The starting design was an antibody Fv modelled against a mostly helical surface of an HTH marR-type domain-containing protein. All structures and binding outcomes described here were computed rather than measured.

Target sequence: MVANKADQALVDRWRDILALHARTQCELDRALHRHGLCASDFEVLDVLSGDSCAYRVQEISERVHLSQSALSRLIARLEKDALVERAMCPEDRRGVRVALTEKGRALHGEVLPVQRAVLTRMLEGELSPR

Starting design: VH: QVQLQESGPGLVKPSETLSLTCTVSGFSISKYSIHWVRQAPGKGLEWLGVIWSDRDTKYNTPFTSRLTISVDTSKNQFSLKLSSVTAADTAVYYCARLWSIKEPHWGQGTLVTVSS VL: EIVLTQSPDFQSVTPKEKVTITCRASQSVGKYLHWYQQKPDQSPKLLIKHASTLVSGIPSRFSGSGSGTDFTLTINSLEAEDAATYYCQQRGGSPYTFGQGTKLEIK

A model of the two together, with the target as the first chain:
């Protein structure tokens, strides 16, 4: 089985990525908890804070890497908390869209520096060559 | 047609409570946030606070101990109360529906003078 | 508190000229910077939202640019009706704040 060392190195690299992601998500969840958010909630708010008036659910799903069903439940929770709303932009009339509410934009602005600080601490050095 | 109109007394004595209402029409007050902004004569605009669509509130820091913003859905009214007023609280007071997907709307403003 | 400093405080301008007003934030506000026009005895009117998005119904001679801390409102060919005071407002961090205003007059 001459190829087993190359396979194991690939699997080990994959598991290092999973571990970094799990640790980073744990730290994000801890830091965001006092704001009533988990890491995935903030990812959706961050996508919605972009330049578009509103976003299609598919656009959000592609950027936050959640299944359609998981994203739908997350959006419903954020809508119940008055952080997002269903919307139709005058400039883009195709299909149902999701937008931040004013409350959602306010919370995003408050939490953004906290979330970025966690990402910097957890990912610094991991993005650089060794 | 969206309209907002501020009303209340034009004159308030020092140390008393300033009380204003903002009467709205043309939209559901349960779905929109309302901001209060004031402008002292000849001065710039100052944000006072907001009541969100879920009725949570946020106040500008200097006003957290003196300011209350509330809503009465049965009357289509938002209210502002500012306690312990001084001459520094003399201003035109505005209520506004500022940012959403829809167009912003401001009331006409109402002048409140704090004087003995 | 995020302080917004506008420049200039006052400008007297000939019709048809280009006018530039700047707004500098003491901390980054991302794109959460808005421009208002206010005429005497009137409530403020939103011109530009999110730094650069022209509000529906506002003449195309108005434009906005910038992000982070440095923002600009431009009136490309001034009309007499543009005589007013202009304010920037940030909603990138609580409390929300306005610039001190820039008064434009017609020569």
């Amino acid at each position: 089985m001459v190829a087993n060392k190359a396979d194991q190195a690939l699997v080990d690299r994959w598991r290092d990525i999973l571990a970094l992601h799990a640790r980073t998500q744990c730290e994000l969840d801890r830091a965001l908890h006092r704001h009533g958010l988990c890491a995935s909630d903030f990812e959706v708010l961050d996508v919605l804070s972009g330049d578009s008036c509103a976003y299609r659910v598919q656009e959000i799903s592609e950027r936050v890497h959640l299944s359609q069903s998981a994203l739908s439940r997350l959006i419903a929770r954020l809508e119940k908390d008055a952080l997002v709303e269903r919307a139709m932009c005058p400039e883009d009339r195709r299909g149902v869209r999701v937008a931040l509410t004013e409350k959602g934009r306010a919370l995003h602005g408050e939490v953004l520096p906290v979330q970025r600080a966690v990402l910097t601490r957890m990912l610094e050095g991991e993005l650089s060559p060794r | 047609q969206v309209q907002l109109q501020e009303s209340g007394p034009g004159l308030v004595k020092p140390s008393e409570t300033l009380s204003l209402t903002c009467t709205v029409s043309g939209f559901s007050i349960s779905k929109y946030s309302i901001h209060w902004v004031r402008q002292a004569p000849g001065k710039g605009l100052e944000w006072l606070g907001v009541i969100w669509s879920d009725r949570d509130t946020k106040y500008n820091t200097p006003f957290t101990s003196r300011l209350t913003i509330s809503v009465d859905t049965s009357k289509n009214q938002f209210s502002l109360k500012l306690s312990s007023v001084t001459a520094a609280d003399t201003a035109v007071y505005y209520c506004a529906r500022l940012w959403s997907i829809k167009e912003p709307h401001w009331g006409q403003g109402t002048l409140v003078t704090v004087s003995s | 508190e995020i302080v917004l400093t506008q420049s200039p405080d006052f400008q007297s301008v000939t019709p048809k000229e280009k006018v530039t007003i700047t707004c500098r934030a003491s901390q980054s506000v991302g794109k959460y910077l808005h421009w208002y026009q206010q005429k005497p005895d009137q409530s403020p009117k939103l011109l530009i939202k999110h730094a650069s998005t022209l509000v529906s119904g506002i003449p195309s001679r108005f434009s906005g640019s910038g992000s982070g801390t440095d923002f600009t409102l431009t009136i490309n060919s001034l009309e007499a009706e543009d005589a007013a005071t202009y304010y920037c407002q940030q909603r990138g961090g609580s409390p929300y704040t306005f610039g001190q205003g820039t008064k434009l007059e017609i020569k």

Residues were numbered sequentially along each chain, with H: marking the heavy chain, L: the light chain and no prefix the target. Initially, H:W52 lay against E102, K103 and A106, while H:H35 hydrogen-bonded to E102. Salt bridges joined H:D54 and H:D56 to K103, and H:K58 to E110. L:Y32 and L:H50 rested against R105.

The variant with W to D at position H:99, set against the starting design, was a stronger predicted binder and became the parent sequence. In CDR-H3, the tryptophan had packed against E102 and hydrogen-bonded to it through the backbone, whereas aspartate only grazed it. These contacts did not explain the gain, although relief of crowding was possible.

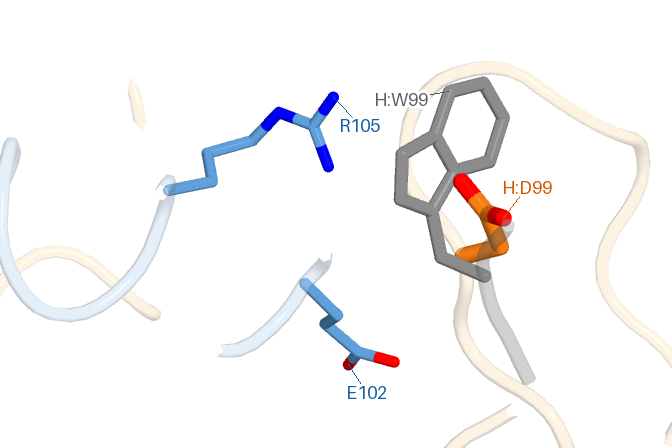
W to D at position H:99 beside E102 and R105, with the old side chain gray, the new one orange and target residues blue. Dashes in these pictures mark polar contacts in a single prediction; some don't hold up in repeat predictions, and the text doesn't count them.

The double change of R to Y at position L:91 and G to A at position L:92 seemed to help predicted binding, and was retained. In CDR-L3, L:91 exchanged a faint contact with E102 for one with R105, while L:92 lost a backbone hydrogen bond with E110 and brushed R105, A106 and G109. The pose shifted, letting L:Q27 hydrogen-bond to the G109 backbone, but parting L:Y32 from H108 and bringing H:D99 near the similarly charged E102. Removing a positive charge near R105 may have contributed, though neither mutation was isolated.

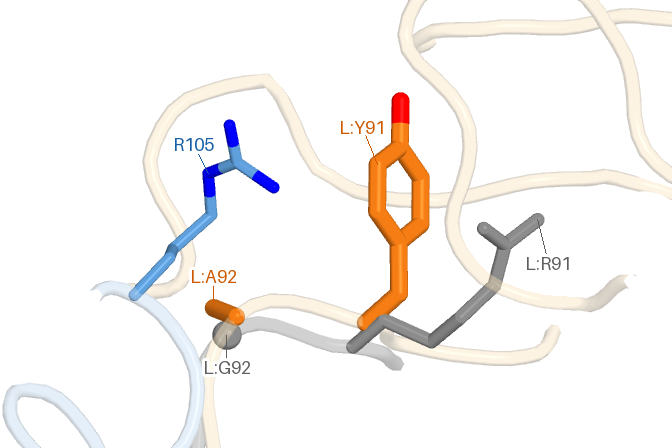
R to Y at position L:91 and G to A at position L:92 near R105, with the old binder superposed on the new pose.

Together, I to V at position H:101 and Y to L at position L:32 rendered the binder neither more nor less potent in the prediction, and were not kept. Neither residue at H:101 made a stable contact, and leucine at L:32 lay against R105 as tyrosine had, suggesting that the aromatic ring was dispensable.

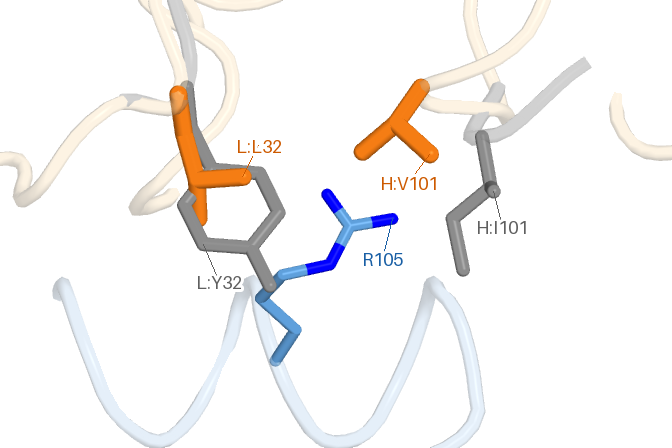
I to V at position H:101 and Y to L at position L:32, shown with R105.

S to L at position L:94 was likely detrimental to modelled binding relative to the parent sequence, and was dropped. This CDR-L3 serine had formed two hydrogen bonds with the A106 backbone and another with E110. Leucine merely packed against A106, and L:Q27 lost its bond to G109. A small polar residue probably suited this close approach to the helix better than a bulky hydrophobic one.

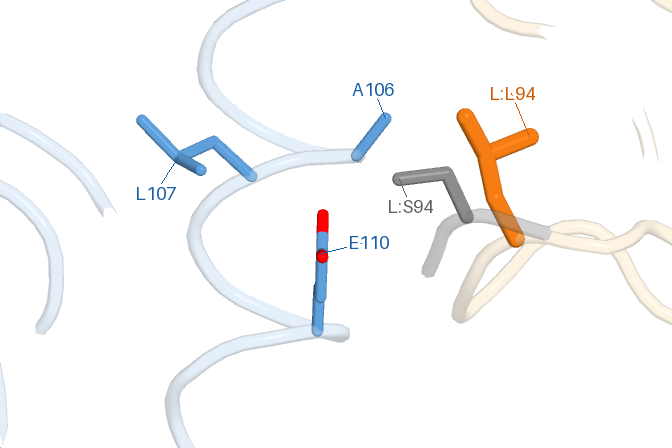
S to L at position L:94, shown with A106, L107 and E110.

The variant with D to H at position H:99 was a far weaker predicted binder than the parent sequence, and was discarded. Histidine removed the like-charge pairing with E102 and hydrogen-bonded to E85, but the pose shifted, breaking the L:S94 backbone bond with A106 and the L:Q27 bond to G109. As with tryptophan, a ring here may have fitted less well than the compact aspartate.

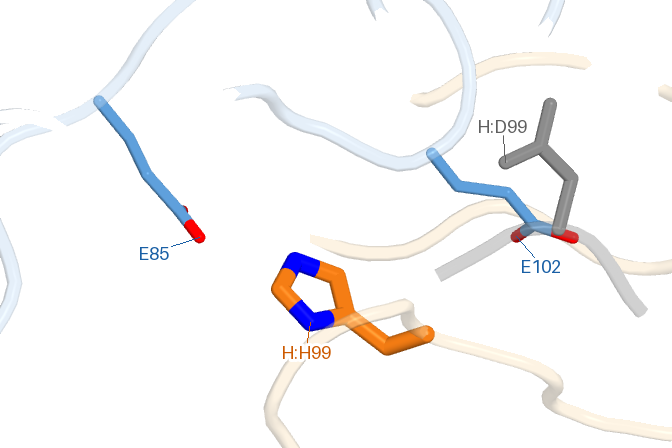
D to H at position H:99 with E85 and E102, the old binder superposed on the new pose.

Changing Y to F at position L:91 and Y to R at position L:96 seemed to hurt predicted binding severely, so both tyrosines stayed. L:91 still grazed R105, while L:96 traded packing against A106 for a salt bridge with E102. H:D56 no longer packed against K103, and L:Q27 released G109. The new salt bridge apparently could not offset the costs, which could not be assigned to either mutation alone.

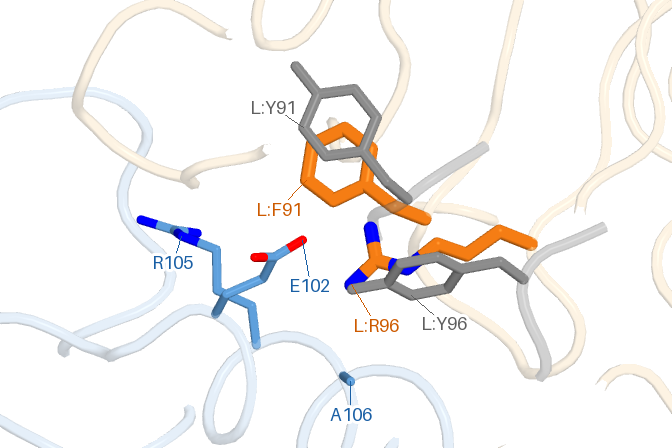
Y to F at position L:91 and Y to R at position L:96, shown with E102, R105 and A106.

K to N at position H:58 left the binder's predicted potency about the same, and was not adopted. The CDR-H2 salt bridge with E110 dwindled to a marginal contact. L:S94 also lost its side-chain hydrogen bonds, but kept its backbone bond with A106 and gained packing against E110. Polar bonds to E110 thus appeared to add little, perhaps because water competed for them.

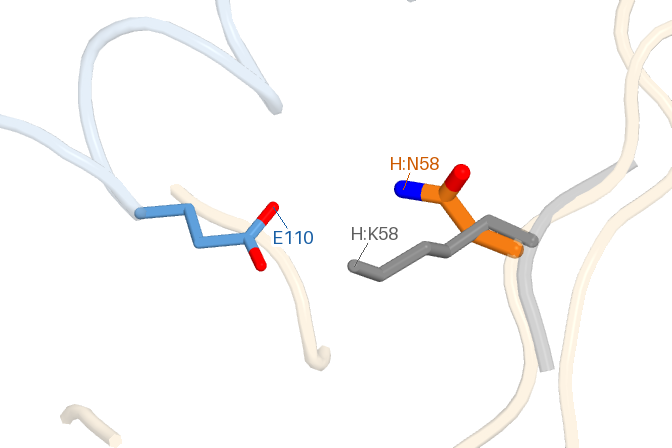
K to N at position H:58 beside E110.

Combining W to F at position H:52 with G to S at position L:93 was likely very detrimental to modelled binding, and neither was kept. In the parent sequence, the tryptophan had spanned E102, K103 and A106, and the glycine had skimmed R105, A106, G109 and E110. The variant could not be placed reliably, so lost ring surface and crowding at L:93 remained conjectures.

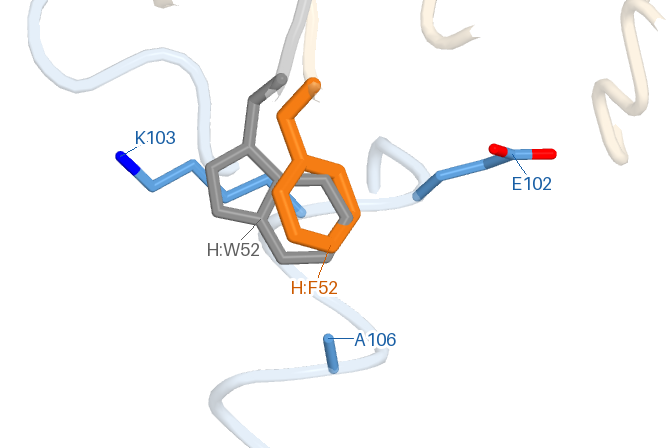
W to F at position H:52, shown with E102, K103 and A106.

The variant with Y to A at position L:32 was predicted to be roughly equivalent to the parent sequence, which stood. Alanine gave up the packing against R105 and made no stable contact in its place. As with leucine, the result implied that this CDR-L1 contact contributed little.

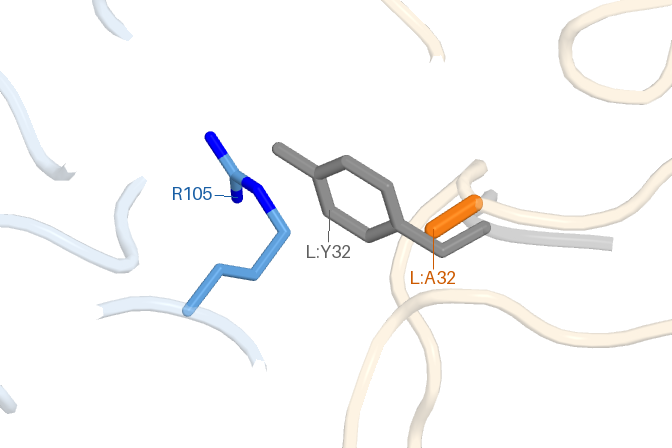
Y to A at position L:32, shown with R105.

The joint change of I to V at position H:34 and S to F at position L:94 seemed to hurt predicted binding greatly, and was rejected. H:I34 had made no stable target contact, whereas L:S94 had bonded to A106 and E110. No reliable pose emerged. Excess bulk at L:94 would have agreed with the leucine result, but an effect of H:34 was not excluded.

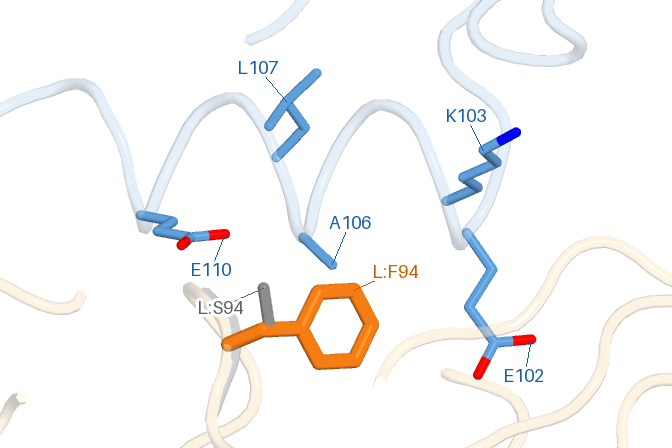
S to F at position L:94 with A106, L107 and E110, the variant superposed on the earlier pose.

Y to F at position L:96 rendered the binder less potent in the prediction, so tyrosine was retained. Both rings lay against A106, and the contacts did not account for the decline. Since only the hydroxyl was removed, a polar interaction with nearby E102 was a plausible loss.

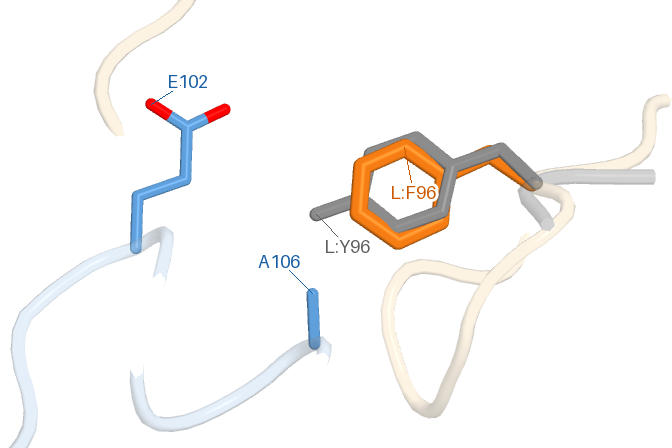
Y to F at position L:96 beside E102 and A106.

W to Y at position H:52 with D to I at position H:99 was likely highly detrimental to computed binding, and the pair was dropped. These mutations replaced the indole covering E102, K103 and A106 and the aspartate near E102, and the resulting pose was too uncertain to interpret. Either the smaller ring or the branched hydrophobic side chain could have been responsible.

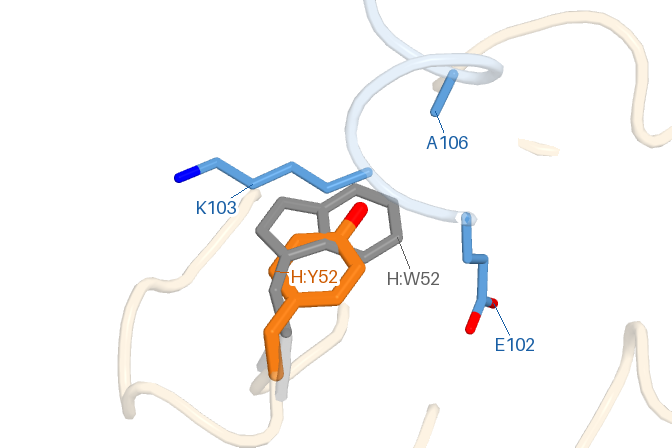
W to Y at position H:52 with E102, K103 and A106, the variant superposed on the earlier pose.

The variant with only W to F at position H:52 was a far weaker predicted binder than the parent sequence, and was not kept. Phenylalanine still touched E102, K103 and A106, but L:S94 lost both bonds to A106 and L:Q27 lost its bond to G109. The larger indole may therefore have seated the helix so that the light chain could engage it. This mutation alone could have explained the earlier decline when it was paired with serine at L:93.

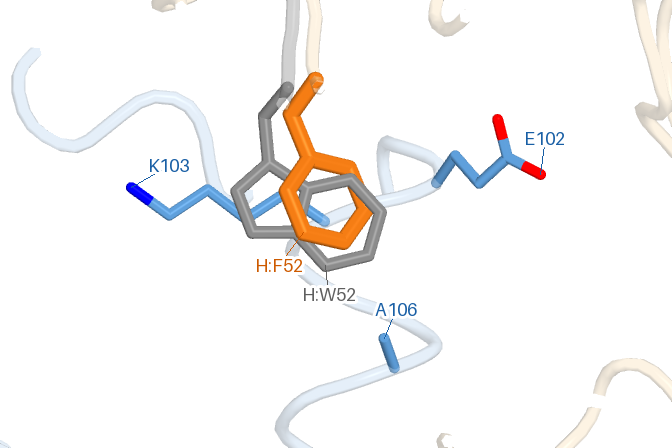
W to F at position H:52 beside E102, K103 and A106.

Changing G to N at position L:30 and Y to N at position L:32 seemed to help predicted binding, and both entered the parent sequence. L:N30 hydrogen-bonded to the S49 backbone, where glycine had made no stable contact, while L:32 went from packing against R105 to grazing it. Given the earlier tolerance at L:32, the new bond was a plausible explanation, although neither mutation was tested alone.

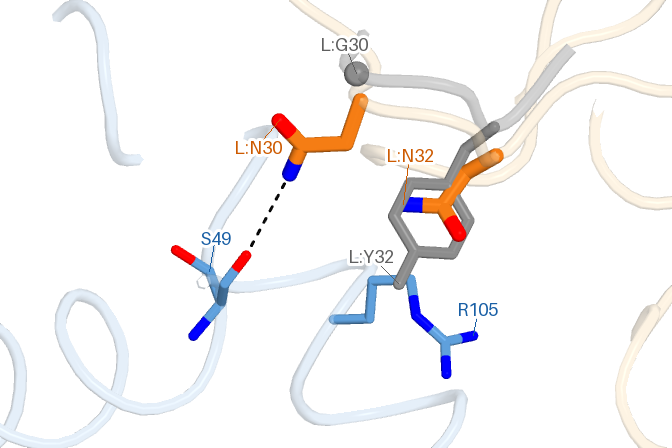
G to N at position L:30 and Y to N at position L:32, shown with S49 and R105.

S to N at position H:33 with W to E at position H:52 rendered the binder far less potent in the prediction, and both were discarded. H:S33 had hydrogen-bonded to E102, beside the tryptophan's contacts with E102, K103 and A106. No dependable pose was obtained. Glutamate may have sacrificed packing and repelled E102, but its effect was not separated from that of asparagine.

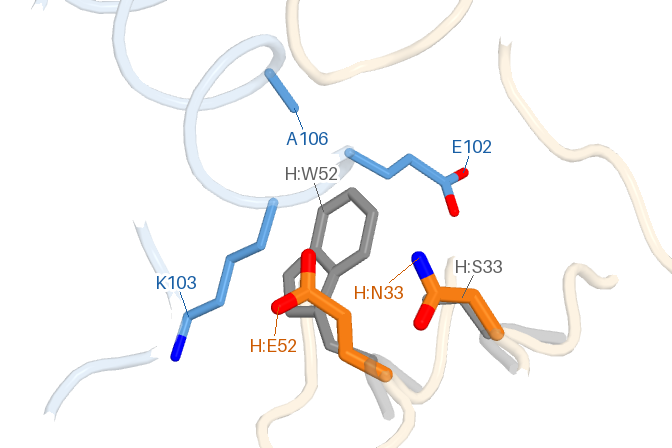
S to N at position H:33 and W to E at position H:52 with E102, K103 and A106, the variant superposed on the earlier pose.

The best design overall carried H:D99, L:N30, L:N32, L:Y91 and L:A92. It was predicted to bind far better than the starting design, with a confidently modelled interface.

Final design: VH: QVQLQESGPGLVKPSETLSLTCTVSGFSISKYSIHWVRQAPGKGLEWLGVIWSDRDTKYNTPFTSRLTISVDTSKNQFSLKLSSVTAADTAVYYCARLDSIKEPHWGQGTLVTVSS VL: EIVLTQSPDFQSVTPKEKVTITCRASQSVNKNLHWYQQKPDQSPKLLIKHASTLVSGIPSRFSGSGSGTDFTLTINSLEAEDAATYYCQQYAGSPYTFGQGTKLEIK

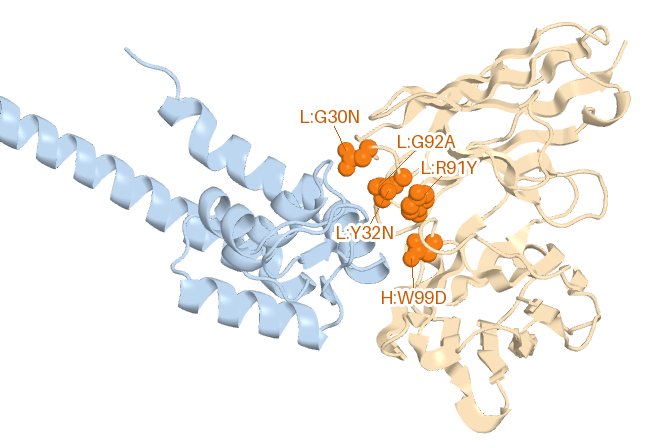
The final complex, with the target pale blue, the binder pale orange and side chains differing from the start as orange spheres.

The predictions favored a binder that gripped the helix from E102 to E110 with tryptophan at H:52, a small polar serine at L:94 and tyrosine at L:96. In the final model, L:Y96 joined H:S33 and H:H35 in hydrogen-bonding to E102, while H:D54 and H:D56, never varied, paired with K103. Compact aspartate was preferred at H:99 despite the neighboring negative charge. L:Y91 with L:A92, and L:N30 with L:N32, were favored as pairs, although L:32 tolerated other residues and the H:58 salt bridge was dispensable. The predictions argued against replacing H:W52, adding bulk at L:94 or H:99, or removing the hydroxyl of L:Y96.